# Swapping side chains on a minibinder for a VapC family toxin

Target, a VapC family toxin from a type II toxin-antitoxin system: MILIDSNIIIALFDSNDVHHKKAVSLLKAIGEQRVYTLSVNLLEIYSVIARRCRERKYDCRTALEQLRMLETNLNIIWVENQKTIHDEIVDKIIETKGKINYIDAIILKYCLDNNAVLKSFDKNLISEYETVRKN

Starting binder, 72 residues: SELSDEERIKRRKMFYENDAAIEYITELLEKHPDKLTEEQKERFRDIMNEIQASGQNMDTEEVKAKIKAVLQ

In silico complex, binder last:
């Protein structure tokens, strides 16, 4: 089970992203393995792309409709237990002194609970993932 | 509304093959524009726009055939 972070999906979507070619190469390297992302990643993806449309003067309707089409290719795990885990997520943010955010902490929990391989361009998230999975 | 694993793998391959087609056309337009007529350049831009509108989800053999047709 491979979980991919928002920044990989954003880089696949936006051909002008500095990591676009790296994201395409990662997609090729995954081959036929099952790839998932979380519903909370969609919150971040749509927010980032909407902001880029505004800041970089992309046509927002066109970009978001294309993003919706890309979304249909994603295997989404819907986070249904956020209320139950909220305190644990906040404790993780505190423990890392804010180096990982709320969504990152949910991703970490899902990776550890499901023994998933995390893929991300976020060095802080990957470093924390490597630290906690060894313990 | 969920795709099968086989269909997801197929669409994943189409995505990076479509991406390679965009890169190929972009290279032709940028590095070899003198080898293309204005009509060929317009048809190539239309192909890239179509690929992008699909979310890089066009049939790979169809994309190859469209490119070949422009170059004939």
């Amino acid at each position: 089970m491979i979980l991919i972070d928002s920044n990989i999906i954003i880089a696949l979507f936006d051909s002008n992203d500095v990591h676009h070619k790296k994201a395409v190469s990662l997609l090729k390297a995954i081959g036929e393995q099952r790839v998932y992302t979380l519903s909370v990643n969609l919150l971040e993806i749509y927010s980032v792309i909407a902001r880029r449309c505004r800041e970089r003067k992309y046509d927002c309707r066109t970009a978001l409709e294309q993003l919706r089409m890309l979304e249909t290719n994603l295997n989404i795990i819907w986070v249904e237990n956020q209320k139950t885990i909220h305190d644990e997520i906040v404790d993780k943010i505190i423990e890392t002194k804010g180096k990982i955010n709320y969504i990152d902490a949910i991703i970490l929990k899902y990776c550890l609970d499901n023994n998933a391989v995390l893929k991300s361009f976020d060095k802080n998230l990957i470093s924390e993932y490597e630290t906690v999975r060894k313990n | 509304s969920e795709l099968s694993d086989e269909e997801r793998i197929k669409r994943r391959k189409m995505f990076y093959e479509n991406d390679a087609a965009i890169e190929y056309i972009t290279e032709l337009l940028e590095k070899h524009p003198d080898k293309l007529t204005e009509e060929q350049k317009e048809r190539f831009r239309d192909i890239m726009n179509e690929i992008q509108a699909s979310g890089q989800n066009m049939d790979t053999e169809e994309v190859k055939a469209k490119i070949k047709a422009v170059l004939q």

The site combined helical residues of the target, including His20, Leu27, Lys28, Asn73 and Leu74, with loop residues such as Ser15, Gly31 to Arg34, and Asn75. The binder laid its first helix across this mixed polar and hydrophobic surface. All structures and binding effects described here came from computation, not experiment.

Each variant was built on the best design so far, called the parent sequence, and compared with it. Swaps always refer to binder residues.

## The binder's N-terminus and first helix

The first variant combined Leu3→Thr, Ile9→Met, Arg12→Phe and Lys13→Arg, and was predicted to bind worse. In the parent sequence, Ile9 rested against target Glu32, while Arg12 lay on target Leu27 and hydrogen-bonded to the backbone of Gly31 and Gln33. Phenylalanine cannot donate those bonds, which may have mattered, but the variant's placement was uncertain and no swap could be singled out.

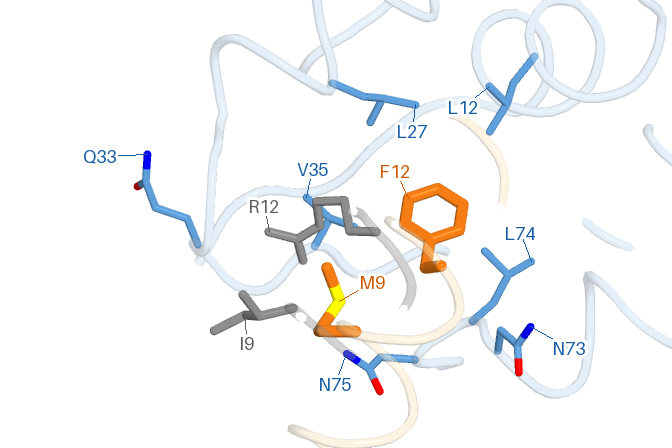
Arg12→Phe and Ile9→Met near target Leu27, Gln33 and Asn75, with old side chains in gray, new ones in orange and target residues in blue. Throughout, dashed lines are the polar contacts of just the one model drawn; the text counts only contacts that most of the models share.

Arg8→Val, Ile9→Val and Phe15→Arg together were predicted to be strongly deleterious. Arg8 had bonded to the backbone of target Asn73 and Leu74, and Phe15 had sat against target Leu12 and Leu27. No reliable pose emerged, but removing a hydrogen-bond donor and bringing a charge to a hydrophobic patch were both plausible costs.

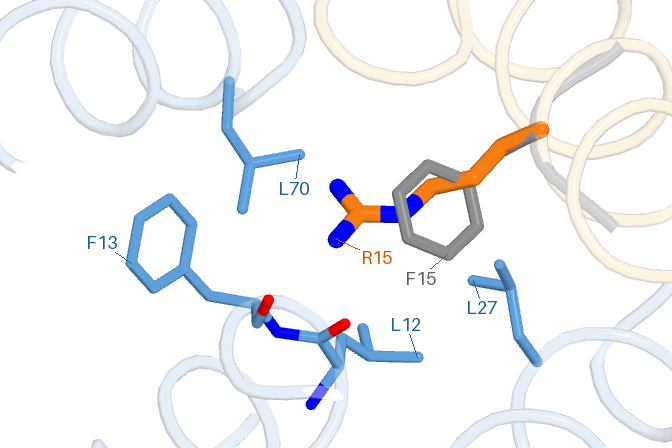
Phe15→Arg near target Leu12, Phe13, Leu27 and Leu70, with the variant overlaid on the parent's pose.

Leu3→Ala alone was predicted to bind worse. Leu3, in the N-terminal loop, had only grazed target Thr72 and Asn73, and the variant could not be placed with confidence. So slight a contact did not explain the result.

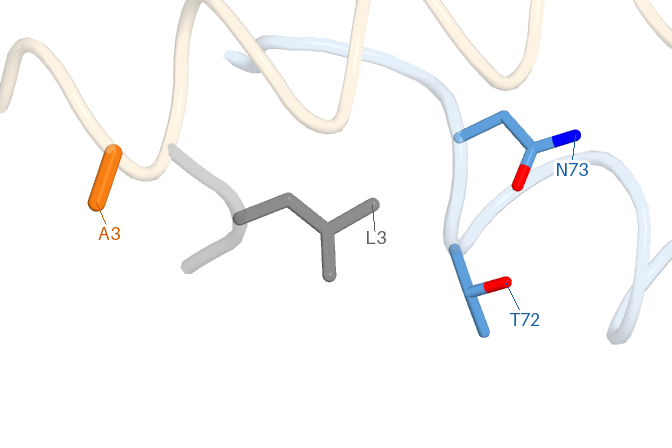
Leu3→Ala beside target Thr72 and Asn73, with the variant overlaid on the parent's pose.

## The surface from Ser15 to Lys28

Ile22→Phe was predicted to be beneficial and was carried forward. Ile22, farther along the first helix, had made no lasting contact, whereas the phenyl ring reached target Ser15. The binder also shifted, bringing Tyr16 against target Leu27, Glu23 against target His20, and Thr26 into a hydrogen bond with Ser15. The benefit may have come from this resettling as much as from the ring itself.

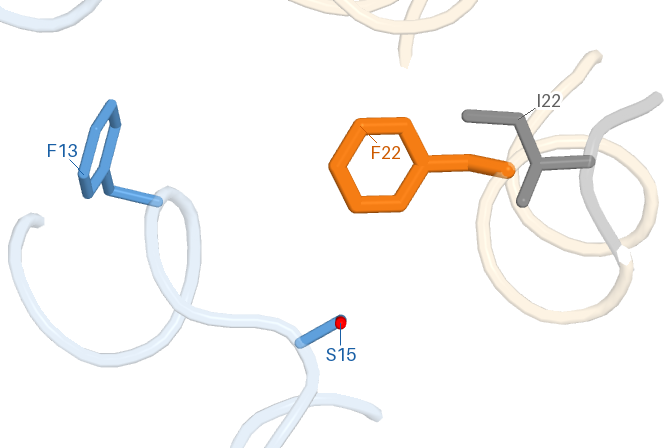
Ile22→Phe beside target Phe13 and Ser15.

Pairing Tyr16→Ile with Asn57→Val gave a variant predicted to bind better, which became the parent sequence. Like the tyrosine, Ile16 lay against target Leu27 and Lys28, whose hydrocarbon portions suit an aliphatic neighbor. Val57, in a loop, brushed target Asn73, where Asn57 had made no stable contact. Meanwhile, binder Arg8 lost a hydrogen bond to Asn75, Asp19 left Val24, and Phe22 left Ser15, so the contacts gave no clear account of the gain.

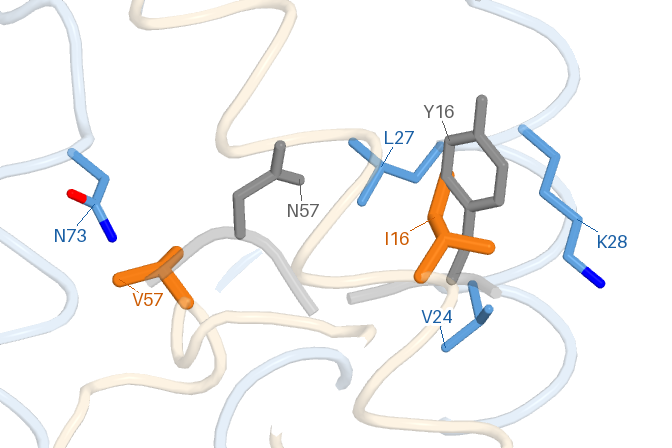
Tyr16→Ile and Asn57→Val with target Val24, Leu27, Lys28 and Asn73.

For Ile16→Val, the prediction was worse binding. Valine, one carbon smaller, kept the contact with target Lys28 but lost Leu27 in this model, suggesting that it filled the space less well.

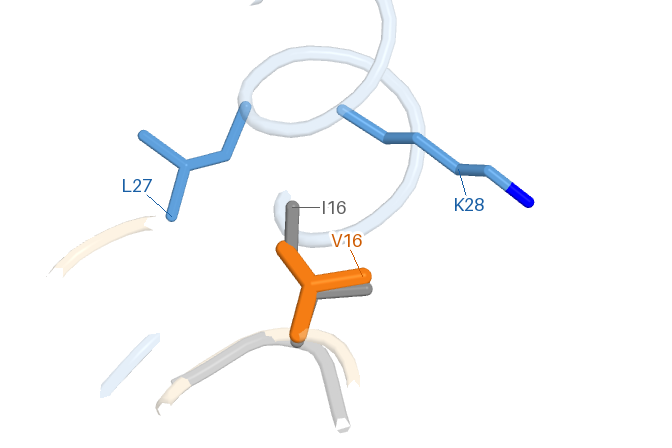
Ile16→Val against target Leu27 and Lys28.

## The Glu32–Arg34 loop and its surroundings

Asp5→Ile was predicted to be strongly deleterious. Near the start of the first helix, Asp5 had formed a salt bridge with target Arg34, which isoleucine could only lean against. The binder moved: Arg8 gained contacts with target Thr72 and Asn73, and Glu23 with Ser15, but Arg12 and Phe15 both came off target Leu27. The charge pair had probably helped hold the helix in position.

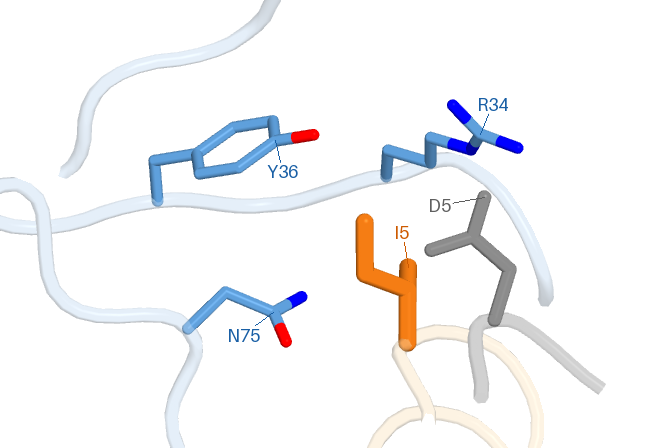
Asp5→Ile near target Arg34, Tyr36 and Asn75.

A variant with Ile9→Asn and Ile16→Gln was predicted to bind far worse. The isoleucines had covered target Glu32 and the Leu27–Lys28 pair, respectively, and the variant had no dependable pose. Polar amides may have suited these spots poorly, though neither swap was tested alone.

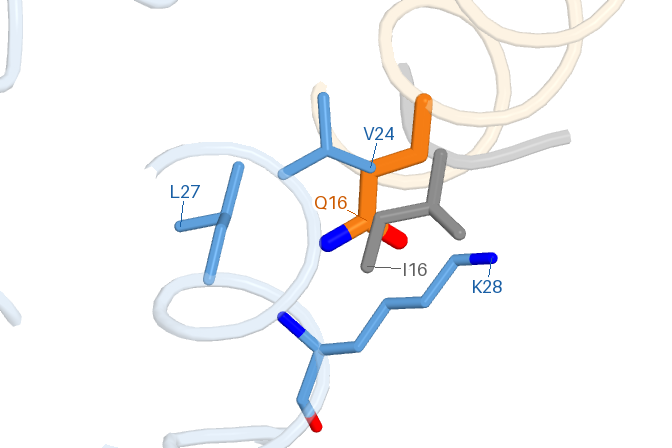
Ile16→Gln near target Val24, Leu27 and Lys28.

Asp5→Glu, Gln52→Lys and Gln56→His were jointly predicted to be beneficial, and all were kept. The longer Glu5 preserved the salt bridge with target Arg34 and also lay against that side chain. On the second helix, Lys52 settled onto target Gln66, which Gln52 had only skimmed. Position 56 made no persistent contact before or after. Extra reach at position 5, 52 or both could have accounted for the gain.

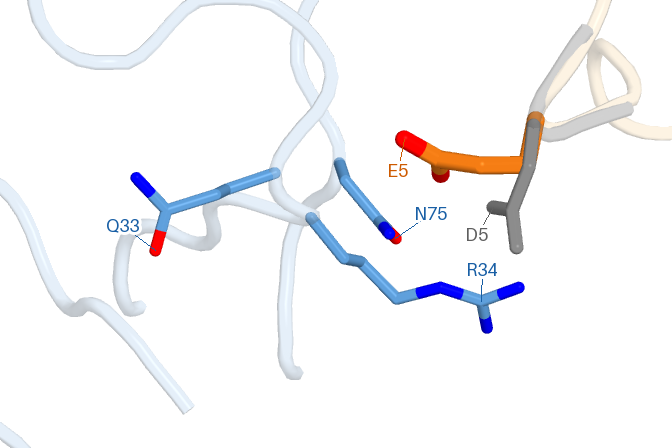
Asp5→Glu beside target Gln33, Arg34 and Asn75.

Next came Glu5→Asp, Ile16→Val, Lys35→Leu and His56→Leu, a set predicted to bind much worse. Asp5 retained the salt bridge to target Arg34 but lost the accompanying packing. Val16 this time touched both target Leu27 and Lys28, and loop positions 35 and 56 still had no stable partners. The shorter side chains may have contributed, but these modest contact changes did not explain so large a drop.

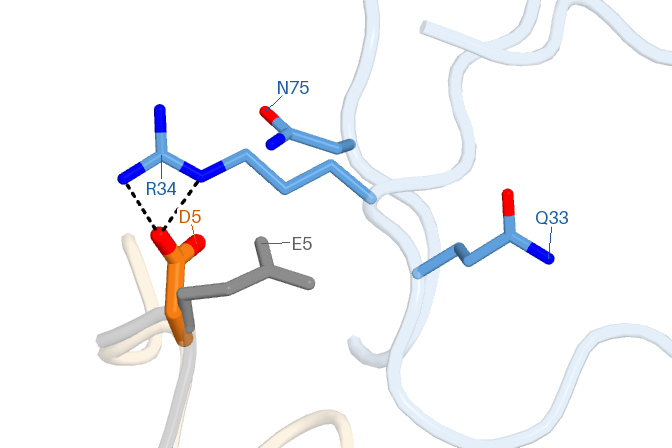
Glu5→Asp beside target Gln33, Arg34 and Asn75.

The combination of Glu5→Lys, Ile9→Ser, Phe22→Trp and Glu23→Leu was predicted to bind better and became the parent sequence. With its charge reversed, position 5 changed partners, leaving target Arg34 to pack and form a salt bridge with target Glu32. Binder Glu2 took over Arg34, and the backbone of Ser1 bonded to target Asn75.

The small Ser9 only grazed Glu32, binder Lys13 lost its salt bridge there, and Phe15 left target Leu12. Trp22 lay on target Ser15, as Phe22 had in the parent, and position 23 remained peripheral. The rearranged charge pairs offered a plausible explanation, although no single swap could take the credit.

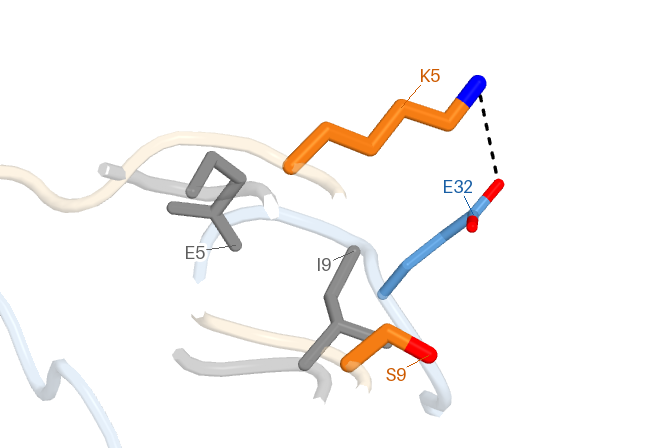
Glu5→Lys and Ile9→Ser beside target Glu32, with the old binder overlaid on the new pose.

## The backbone around Gly31 and Asn73–Asn75

Lys5→Glu, Arg12→Gln and Trp22→Phe were predicted to be highly deleterious in combination. In the parent sequence, Arg12 lay against target Leu27 and Leu74 and bonded to the backbone of Gly31, Gln33, Leu74 and Asn75. Glutamine is shorter and has fewer donors, while Glu5 could no longer form a salt bridge with target Glu32. Either change might have hurt, but the modelled pose was too uncertain to tell.

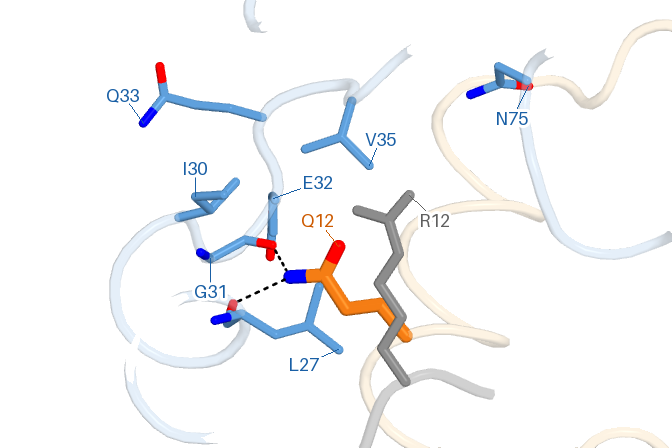
Arg12→Gln near target Leu27, Gly31, Gln33 and Asn75.

With only Arg12→Gln and Trp22→Phe, predicted binding was also far worse. Gln12 still touched target Leu27 but lost the Leu74 packing and all of arginine's backbone bonds. Binder Ser1 and Leu3 lost their bonds to target Asn75, and Glu2 its packing on Arg34. Because Phe22 kept the Ser15 contact and had served in earlier parents, position 12 was the likelier cause.

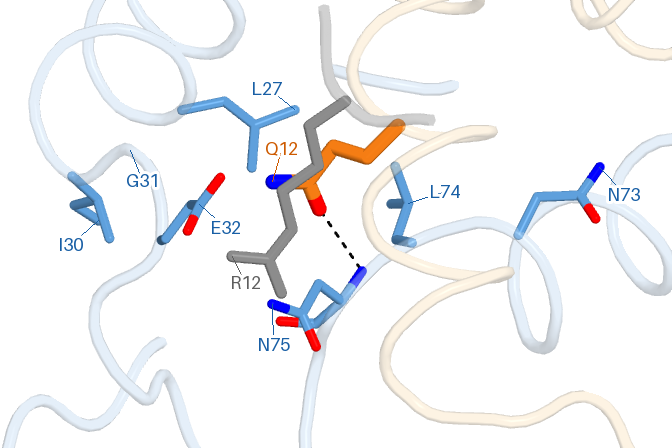
Arg12→Gln with target Leu27, Gly31, Leu74 and Asn75.

Leu3→Tyr, Arg11→Ser, Asp19→Ile and Trp22→Gln produced a variant predicted to bind far worse, with no trustworthy pose. Leu3 had rested on target Asn75 and Trp22 on Ser15, while Arg11 and Asp19 had hydrogen-bonded to target Asn73 and His20. Serine probably lacked arginine's reach, and an isoleucine side chain cannot hydrogen-bond, but the individual costs remained unknown.

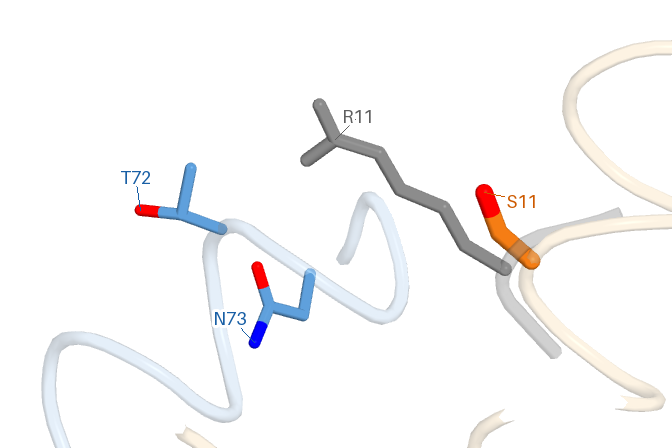
Arg11→Ser near target Thr72 and Asn73, with the variant overlaid on the parent's pose.

A strongly deleterious effect was predicted for Arg11→Gln, Phe15→Met, Lys52→Tyr and Gly55→His. Phe15 had nestled among target Leu27, Leu70 and Leu74, and Lys52 against Gln66. Arg11 and the backbone of Gly55 had both bonded to target Asn73. Methionine may have filled the leucine patch less well, or histidine may have crowded the loop, but the binder's position was unresolved.

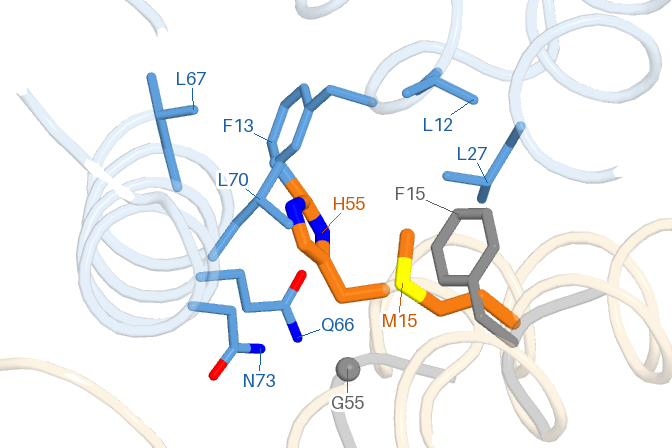
Phe15→Met and Gly55→His near target Leu12, Leu27, Leu70 and Asn73.

Arg12→Gln with Asn49→Ala was predicted to bind much worse, and the model found no convincing placement. Asn49, on the second helix, had no regular target partner, so suspicion again fell on the loss of Arg12's backbone bonds, although an indirect effect of alanine could not be excluded.

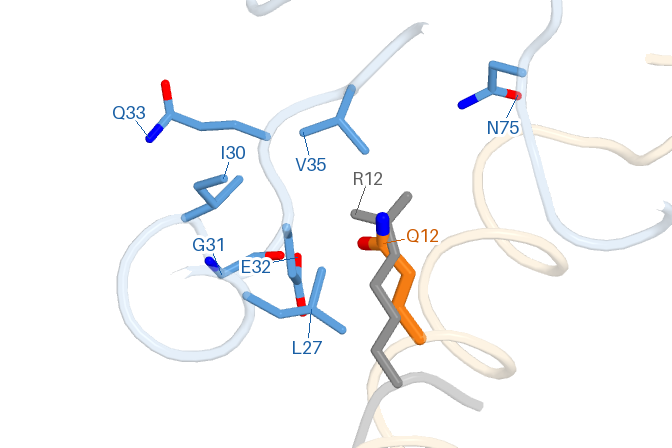
Arg12→Gln near target Leu27, Gly31, Gln33 and Asn75.

## The whole interface

The best design overall carried Asp5→Lys, Ile9→Ser, Tyr16→Ile, Ile22→Trp, Glu23→Leu, Gln52→Lys, Gln56→His and Asn57→Val. It was predicted to bind far better than the starting binder, with a confidently modelled interface.

Its sequence was: SELSKEERSKRRKMFIENDAAWLYITELLEKHPDKLTEEQKERFRDIMNEIKASGHVMDTEEVKAKIKAVLQ

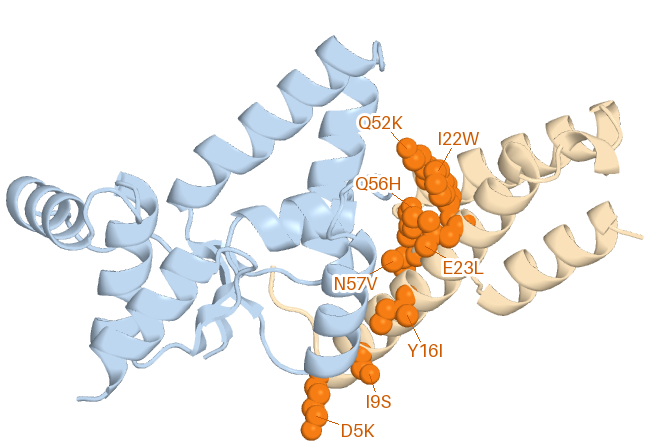
The final complex, with the target in pale blue, the binder in pale orange and the side chains that differ from the start as orange spheres.

Against this target, the predictions favored a first helix with long polar side chains around a hydrophobic center. Arg12 bridged the target backbone at Gly31, Gln33, Leu74 and Asn75, flanked by Arg8 bonding to Glu32 and Asn75 and Arg11 to Asn73. Binder Phe15 covered the leucine patch, and isoleucine was preferred to valine at position 16, against target Leu27 and Lys28.

Toward the edges, the predictions favored an aromatic ring at position 22 near target Ser15 and a charge at position 5, either acidic for target Arg34 or basic for Glu32, with binder Glu2 then serving Arg34. Binder Asp19 bonded to target His20, Lys52 met Gln66, and the backbone of Ser54 and Gly55 held Asn73.

The clearest changes to avoid, each tested alone, were isoleucine at position 5, valine at 16 and alanine at 3. Every variant that replaced Arg8, Arg11, Arg12 or Phe15 was also predicted to bind worse, always alongside other swaps, so the models favored leaving those residues in place.